# Designing a minibinder for a Phaeomonas parva bromo domain-containing protein

Target sequence: MPSSKSASKSTSKSASKKRRKVTQSVSREYLAKVRAFMEEFHDHPKCATFRERVNWKKLGLDDYPEIIDTPMDLGLARRTLDECIAGVSSPPTHKQLEKALLQMAKDVQLTFQNAITYNEEGSSLHEVPAP

Starting binder sequence: QVTIDEVLKEIDKFKNLSEDIKKDIKKLIKAASNGTNAKDIWDLAEKIAEKYKETIVKIYLSILFALLMQAIVTPGGIGPEEIKKFFELLKEYN

All structures and binding effects here are computed predictions, not experimental measurements.

## 1. What does I56K do in the binder's fourth helix?

Prediction: I56K underperforms the starting design in silico. A branched hydrophobic side chain becomes long and positively charged, but neither design docks convincingly, so contacts cannot explain the result. The start remains the running best.

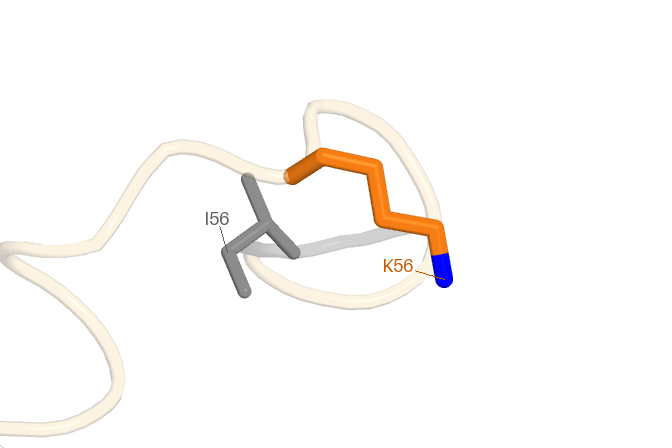
I56K with the old binder overlaid on the new pose, old side chain gray and new orange; target residues, blue in these close-ups, are too distant to appear here. The close-ups each come from a single predicted structure, whose polar contacts are dashed; the description keeps to bonds found in a majority of the models.

## 2. How does L90R fare in the fifth helix?

Prediction: L90R is expected to hurt. Trading leucine for charged arginine leaves the binder's placement uncertain, with no reliable contacts to interpret. The replacement is dropped.

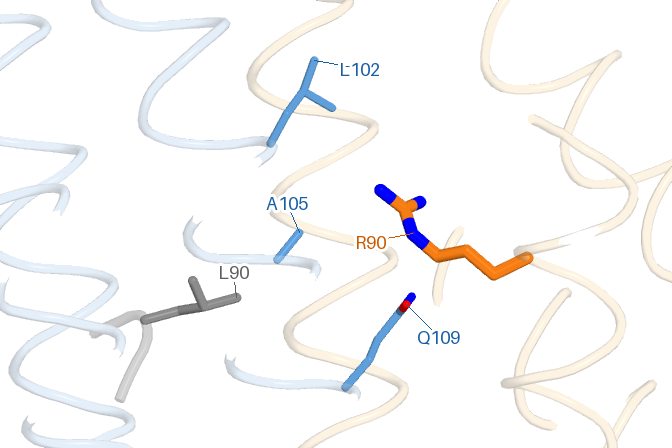
L90R, with the old binder overlaid on the new pose, beside target Leu102, Ala105 and Gln109.

## 3. What happens with F65S and A66L together?

Prediction: The pair is predicted to be deleterious. Helix 4 loses an aromatic ring and gains bulk next door, yet the model still cannot place the binder with confidence. Neither replacement can be singled out, and neither is kept.

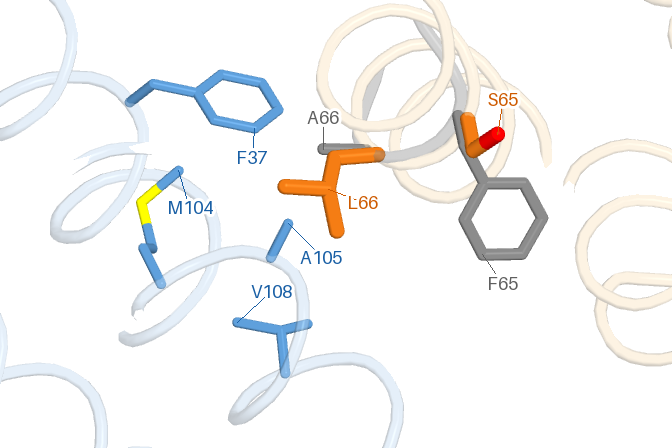
F65S and A66L, with the old binder overlaid on the new pose, near target Phe37, Met104, Ala105 and Val108.

## 4. What about I63T with E92Y?

Prediction: This variant underperforms in silico. It puts a small polar residue in helix 4 and exchanges a charge for a ring in helix 5. Docking stays unresolved, offering no explanation, and the start is still the running best.

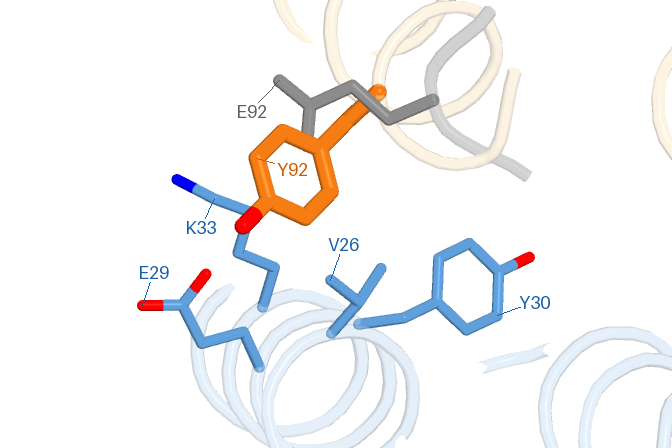
E92Y near target Val26, Glu29, Tyr30 and Lys33.

## 5. What does E82M do in helix 5?

Prediction: E82M is expected to help greatly. The binder now has a credible pose, with its Met82 against the target's Phe37, Glu40 and Phe41. A flexible, nonpolar methionine plausibly suits those rings, whereas glutamate would bring a negative charge close to both them and the acidic Glu40. This becomes the running best.

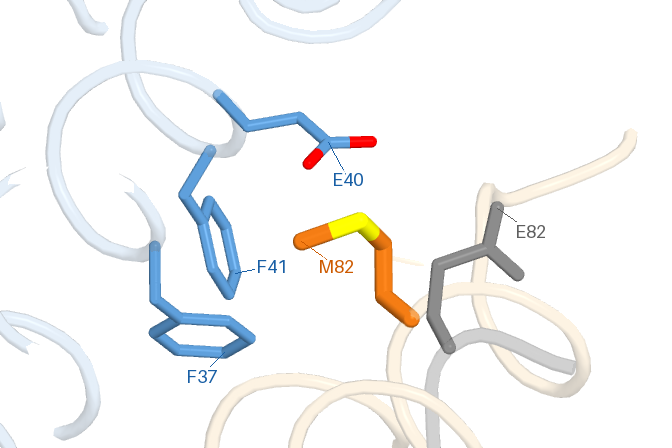
E82M with target Phe37, Glu40 and Phe41.

## 6. How do I78H and K85R affect the design?

Prediction: Together they are expected to hurt. In the loop before helix 5, the binder's Ile78 meets target Phe41, His44 and Lys46; histidine there loses Phe41. In helix 5, Arg85 preserves lysine's salt bridge to target Glu40 but gives up Phe37.

Binder Trp42 and Met82 gain contacts with target Gln109 and His44, respectively, but thinner coverage of the phenylalanines may outweigh that. Both replacements are discarded.

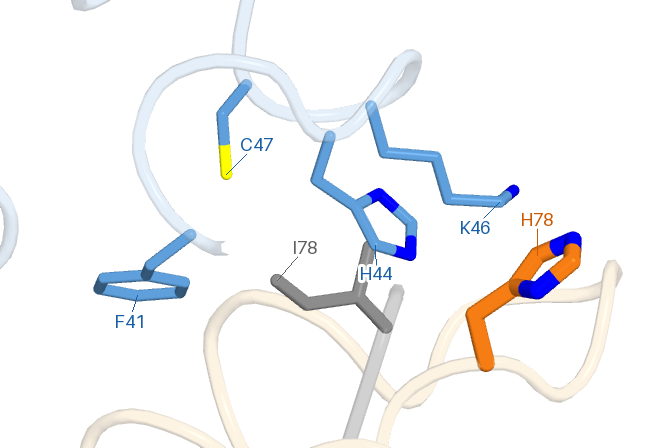
I78H with target Phe41, His44, Lys46 and Cys47.

## 7. What comes of pairing W42Q with I63G?

Prediction: The pair outperforms the running best in silico and is kept, although both side chains shrink. In helix 3, the binder's Trp42 rests against target Gln113, which Gln42 only grazes. In helix 4, Ile63 contacts target Phe37 and Ala105, while Gly63 just brushes Ala105.

Meanwhile, binder Ile59 reaches target Glu98, and binder Val73 reaches Phe112. Removing bulk may let helix 4 settle better, though the credit cannot be divided between the replacements.

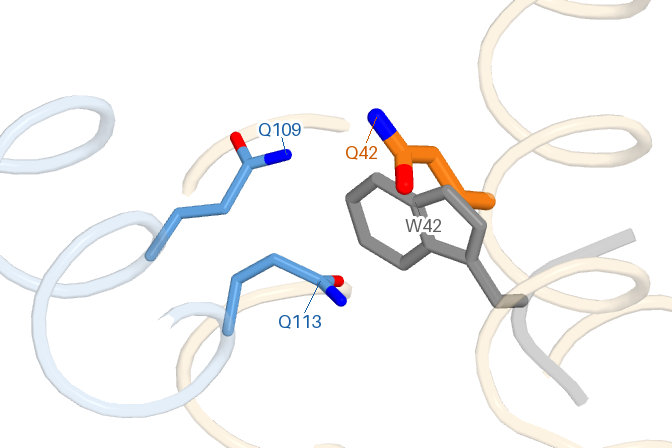
W42Q beside target Gln109 and Gln113.

## 8. How do S62T and K91D fare?

Prediction: This combination is predicted to be beneficial. In helix 4, the binder's Ser62 touches target Ala105, and threonine extends that contact to Lys106, perhaps through its extra methyl group. Position 91 in helix 5 has no lasting target contact with either charge. The visible change is at 62, but an indirect effect of Asp91 remains possible. Both carry forward.

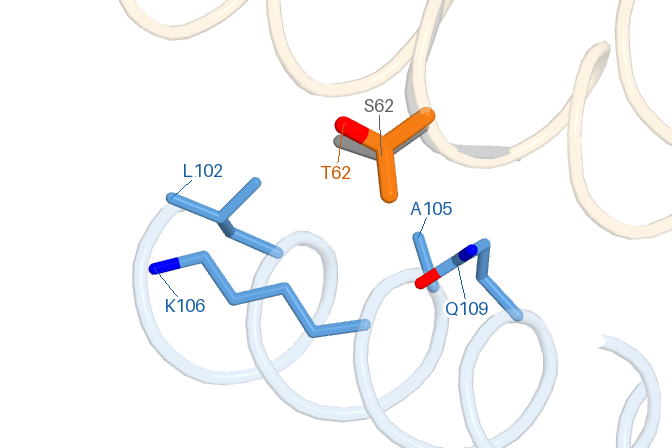
S62T with target Leu102, Ala105, Lys106 and Gln109.

## 9. What does L89Y do in helix 5?

Prediction: L89Y is expected to hurt badly. The binder's Leu89 nestles among target Tyr30, Lys33, Val34 and Phe37, and its backbone hydrogen-bonds to Tyr30. With tyrosine, the model loses confidence in the whole arrangement. The longer, rigid side chain probably fits this site less well, so leucine stays.

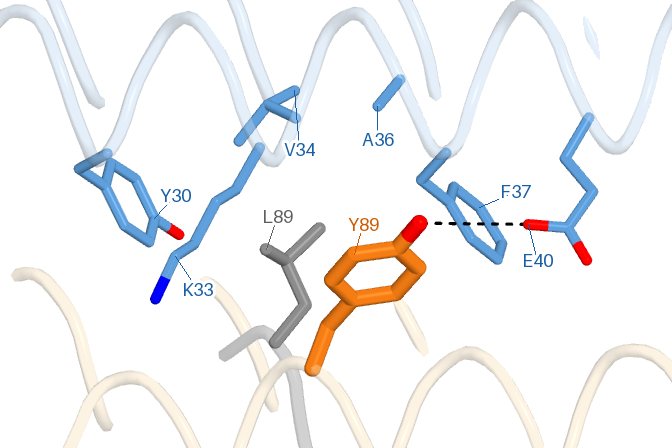
L89Y among target Tyr30, Lys33, Val34, Ala36, Phe37 and Glu40.

## 10. What is the effect of L67I with Y93F?

Prediction: The variant outperforms the running best in silico and takes its place. Binder position 67, in helix 4, contacts target Phe41 either way. In helix 5, Phe93 retains tyrosine's contacts with target Tyr30, His94, Leu97 and Glu98, and adds Leu101, while giving up hydrogen bonds to His94 and Glu98. The backbone of binder Pro75 also gains a hydrogen bond to target Lys46.

Nonpolar fit may matter more at 93 than the hydroxyl does, although Ile67 could share the credit.

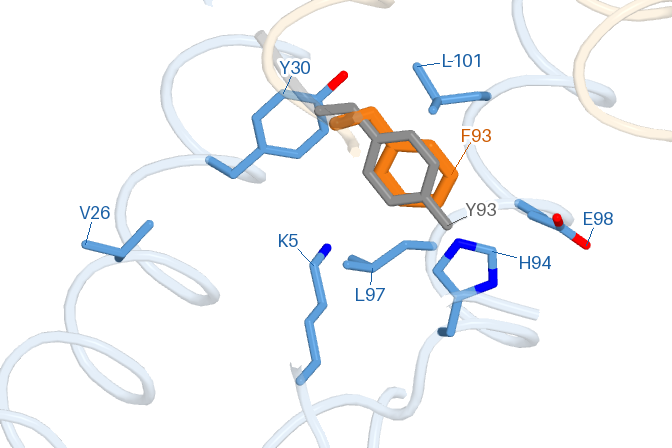
Y93F with nearby target residues, including Tyr30, His94, Leu97, Glu98 and Leu101.

## 11. What happens when helix 4 takes I56H and V73R?

Prediction: The pair is predicted to be strongly deleterious and is dropped. The binder's Ile56 only skims target Glu98, but Val73 sits against Phe50, Phe112 and Ile116. Neither new residue holds a consistent target contact, and the binder adopts a different pose. A charged arginine is a likely mismatch for that hydrophobic patch, though His56 may contribute.

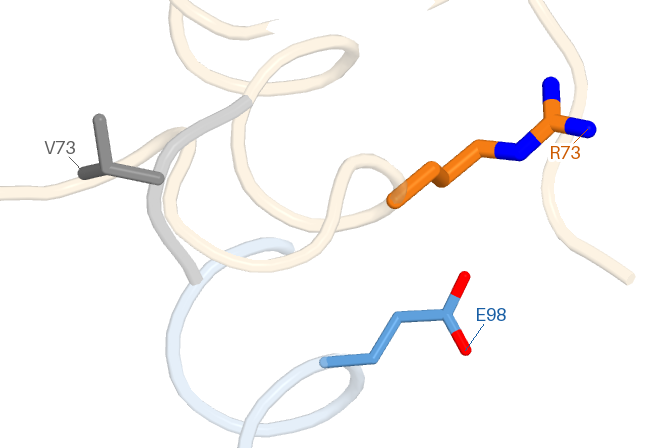
V73R, with the old binder overlaid on the new pose, near target Glu98.

## 12. How does F65V fare in helix 4?

Prediction: F65V is expected to help. Binder position 65 touches target Gln109 with either side chain, so the gains appear elsewhere: binder Thr62 now reaches Gln109, and binder Lys58 meets Leu102. Losing the ring may let the helix sit closer, even though Lys58 also approaches the similarly charged target Lys106. Val65 joins the running best.

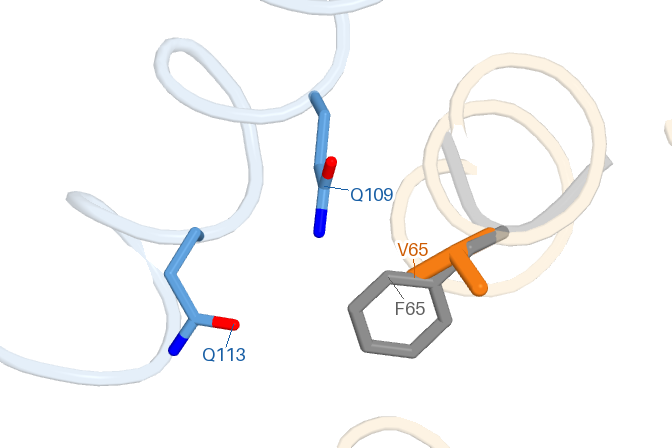
F65V beside target Gln109 and Gln113.

## 13. What does L89Y do alongside I59V?

Prediction: This variant underperforms in silico. In helix 4, the binder's shorter Val59 keeps target Leu101 and Leu102 but loses Glu98. Tyr89 retains the backbone hydrogen bond to target Tyr30 and contacts Lys33 and Phe37, but no longer nestles against Tyr30 or Val34. Binder Lys58 moves away from target Leu102 and Lys106, and binder Ile67 leaves Phe41.

A pose survives with tyrosine this time, but the fit again looks poorer than leucine's. Neither replacement is kept.

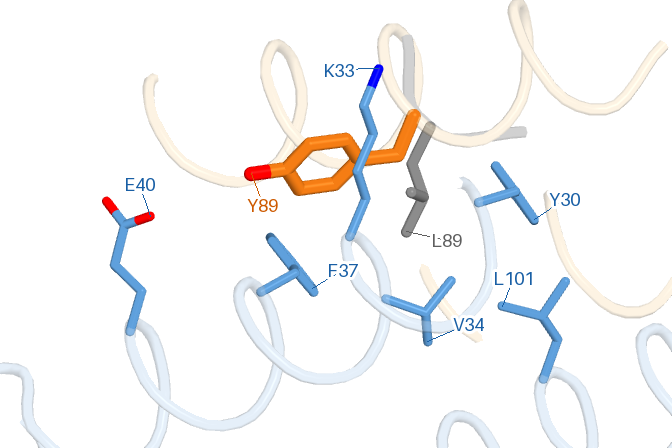
L89Y with target Tyr30, Lys33, Val34, Phe37, Glu40 and Leu101.

## 14. What if F86L and L90F swap side chains in helix 5?

Prediction: The swap is predicted to be deleterious and is discarded. Binder position 86 still meets target Phe37, and position 90 still meets Leu101, while binder Glu92 loses its contact with Lys33. These small differences do not clearly explain the outcome; shape may matter even when hydrophobic character is preserved.

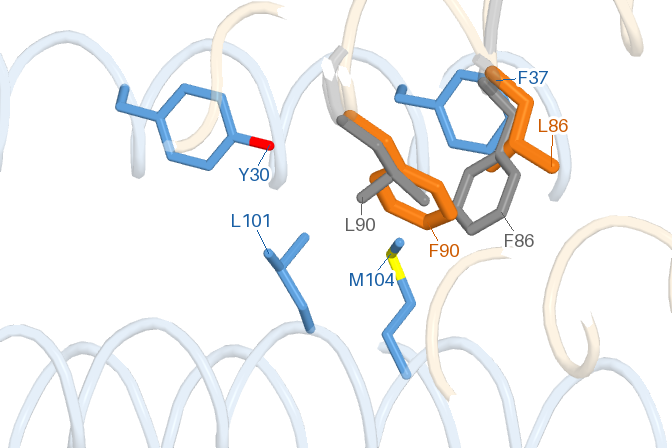
F86L and L90F with target Tyr30, Phe37, Leu101 and Met104.

## 15. How does T55S combine with M82F?

Prediction: The combination is predicted to be about neutral. In helix 4, the binder's Thr55 leans on target Glu98, whereas serine hydrogen-bonds to it. Phe82 keeps methionine's contacts with target Phe37, Glu40 and Phe41 and adds His44, but binder Thr62 loses Gln109. Position 82 seems to tolerate another large nonpolar residue, although opposing effects could cancel. The running best is unchanged.

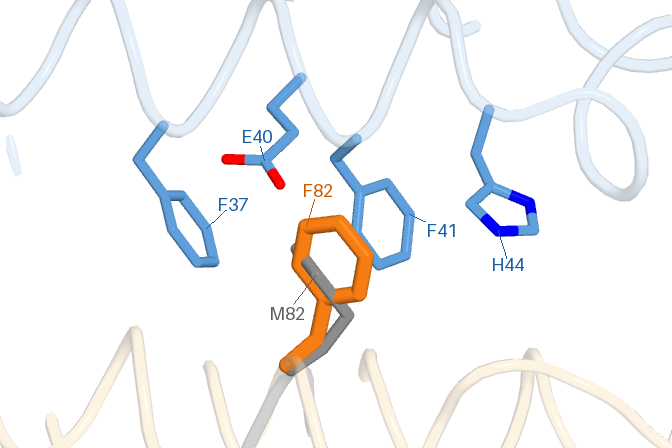
M82F with target Phe37, Glu40, Phe41 and His44.

## 16. What do I56K and T62Y do in helix 4?

Prediction: Together they are expected to hurt severely. The binder's Ile56 has no persistent target contact, while Thr62 lies against target Ala105, Lys106 and Gln109. The variant has no trustworthy docking arrangement. Tyrosine may be too bulky where serine and threonine fit, but I56K was also unfavorable alone, so the blame is uncertain. Both are dropped.

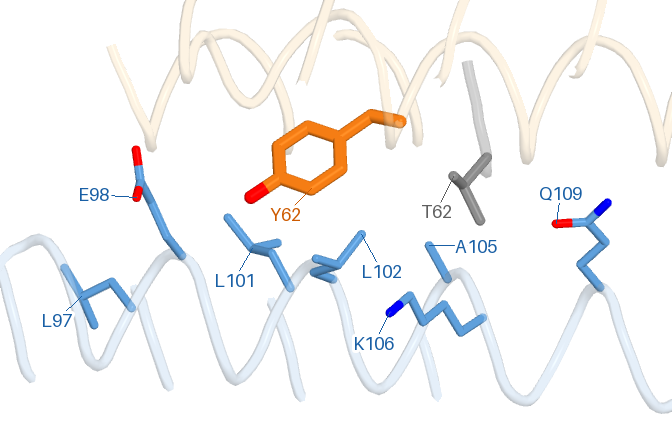
T62Y, with the variant overlaid on the earlier pose, near target residues including Leu102, Ala105, Lys106 and Gln109.

## 17. What is the effect of V65H with F86K?

Prediction: This variant underperforms the running best by a wide margin in silico. In helix 4, the binder's His65 keeps valine's contact with target Gln109 and adds a hydrogen bond. In helix 5, Lys86 still touches target Phe37, but brings a charge where a ring was. Binder Leu90 loses target Leu101, binder Gln70 gains Cys47, and binder Lys58 moves away from Lys106.

Placing a charge on this hydrophobic face is a plausible cost, though its effect is not isolated. Neither replacement is kept.

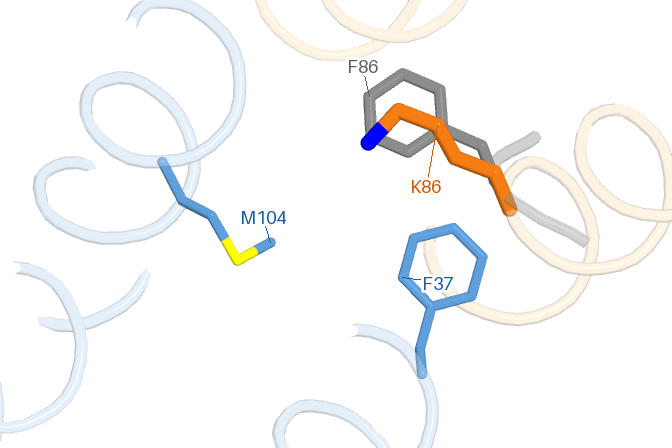
F86K beside target Phe37 and Met104.

## What does this target want from a binder?

The overall best is variant 12, carrying W42Q, S62T, I63G, F65V, L67I, E82M, K91D and Y93F. It far outperforms the start in silico and has a confidently predicted interface.

Final binder sequence: QVTIDEVLKEIDKFKNLSEDIKKDIKKLIKAASNGTNAKDIQDLAEKIAEKYKETIVKIYLTGLVAILMQAIVTPGGIGPEMIKKFFELLDEFN

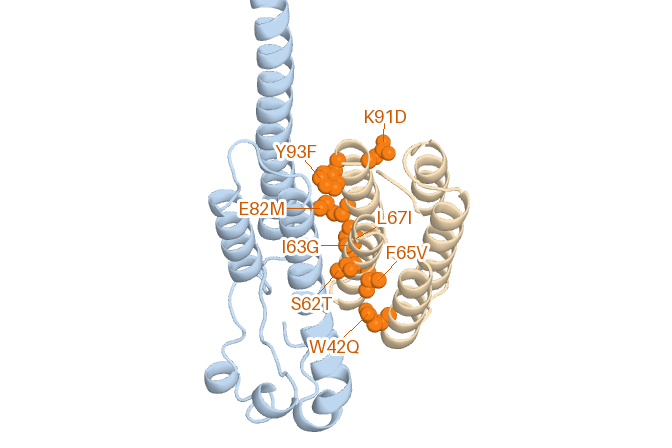
The final complex, with the target pale blue, the binder pale orange and side chains that differ from the start as orange spheres.

The predictions favor a largely hydrophobic interface carried by binder helices 4 and 5. In helix 5, they favor a sizable nonpolar residue at 82 and phenylalanine at 86 against target Phe37, leucine at 89 beside Tyr30 and Val34, and Leu90 and Phe93 against Leu101. Binder Lys85 and Glu92 add modelled salt bridges to target Glu40 and Lys33.

Along helix 4, the preferred designs have Ile59 on target Leu101 and Leu102, compact residues at 62, 63 and 65 near Ala105 and Gln109, Ile67 on Phe41, and Val73 against Phe50, Phe112 and Ile116.

The predictions argue against tyrosine at binder position 89 and charge at 82 or 90. Charge at 73 or 86 and a large ring at 62 also look unfavorable, though each was tried only with another replacement. Throughout, snug nonpolar fit appears to count for more than extra hydrogen bonds.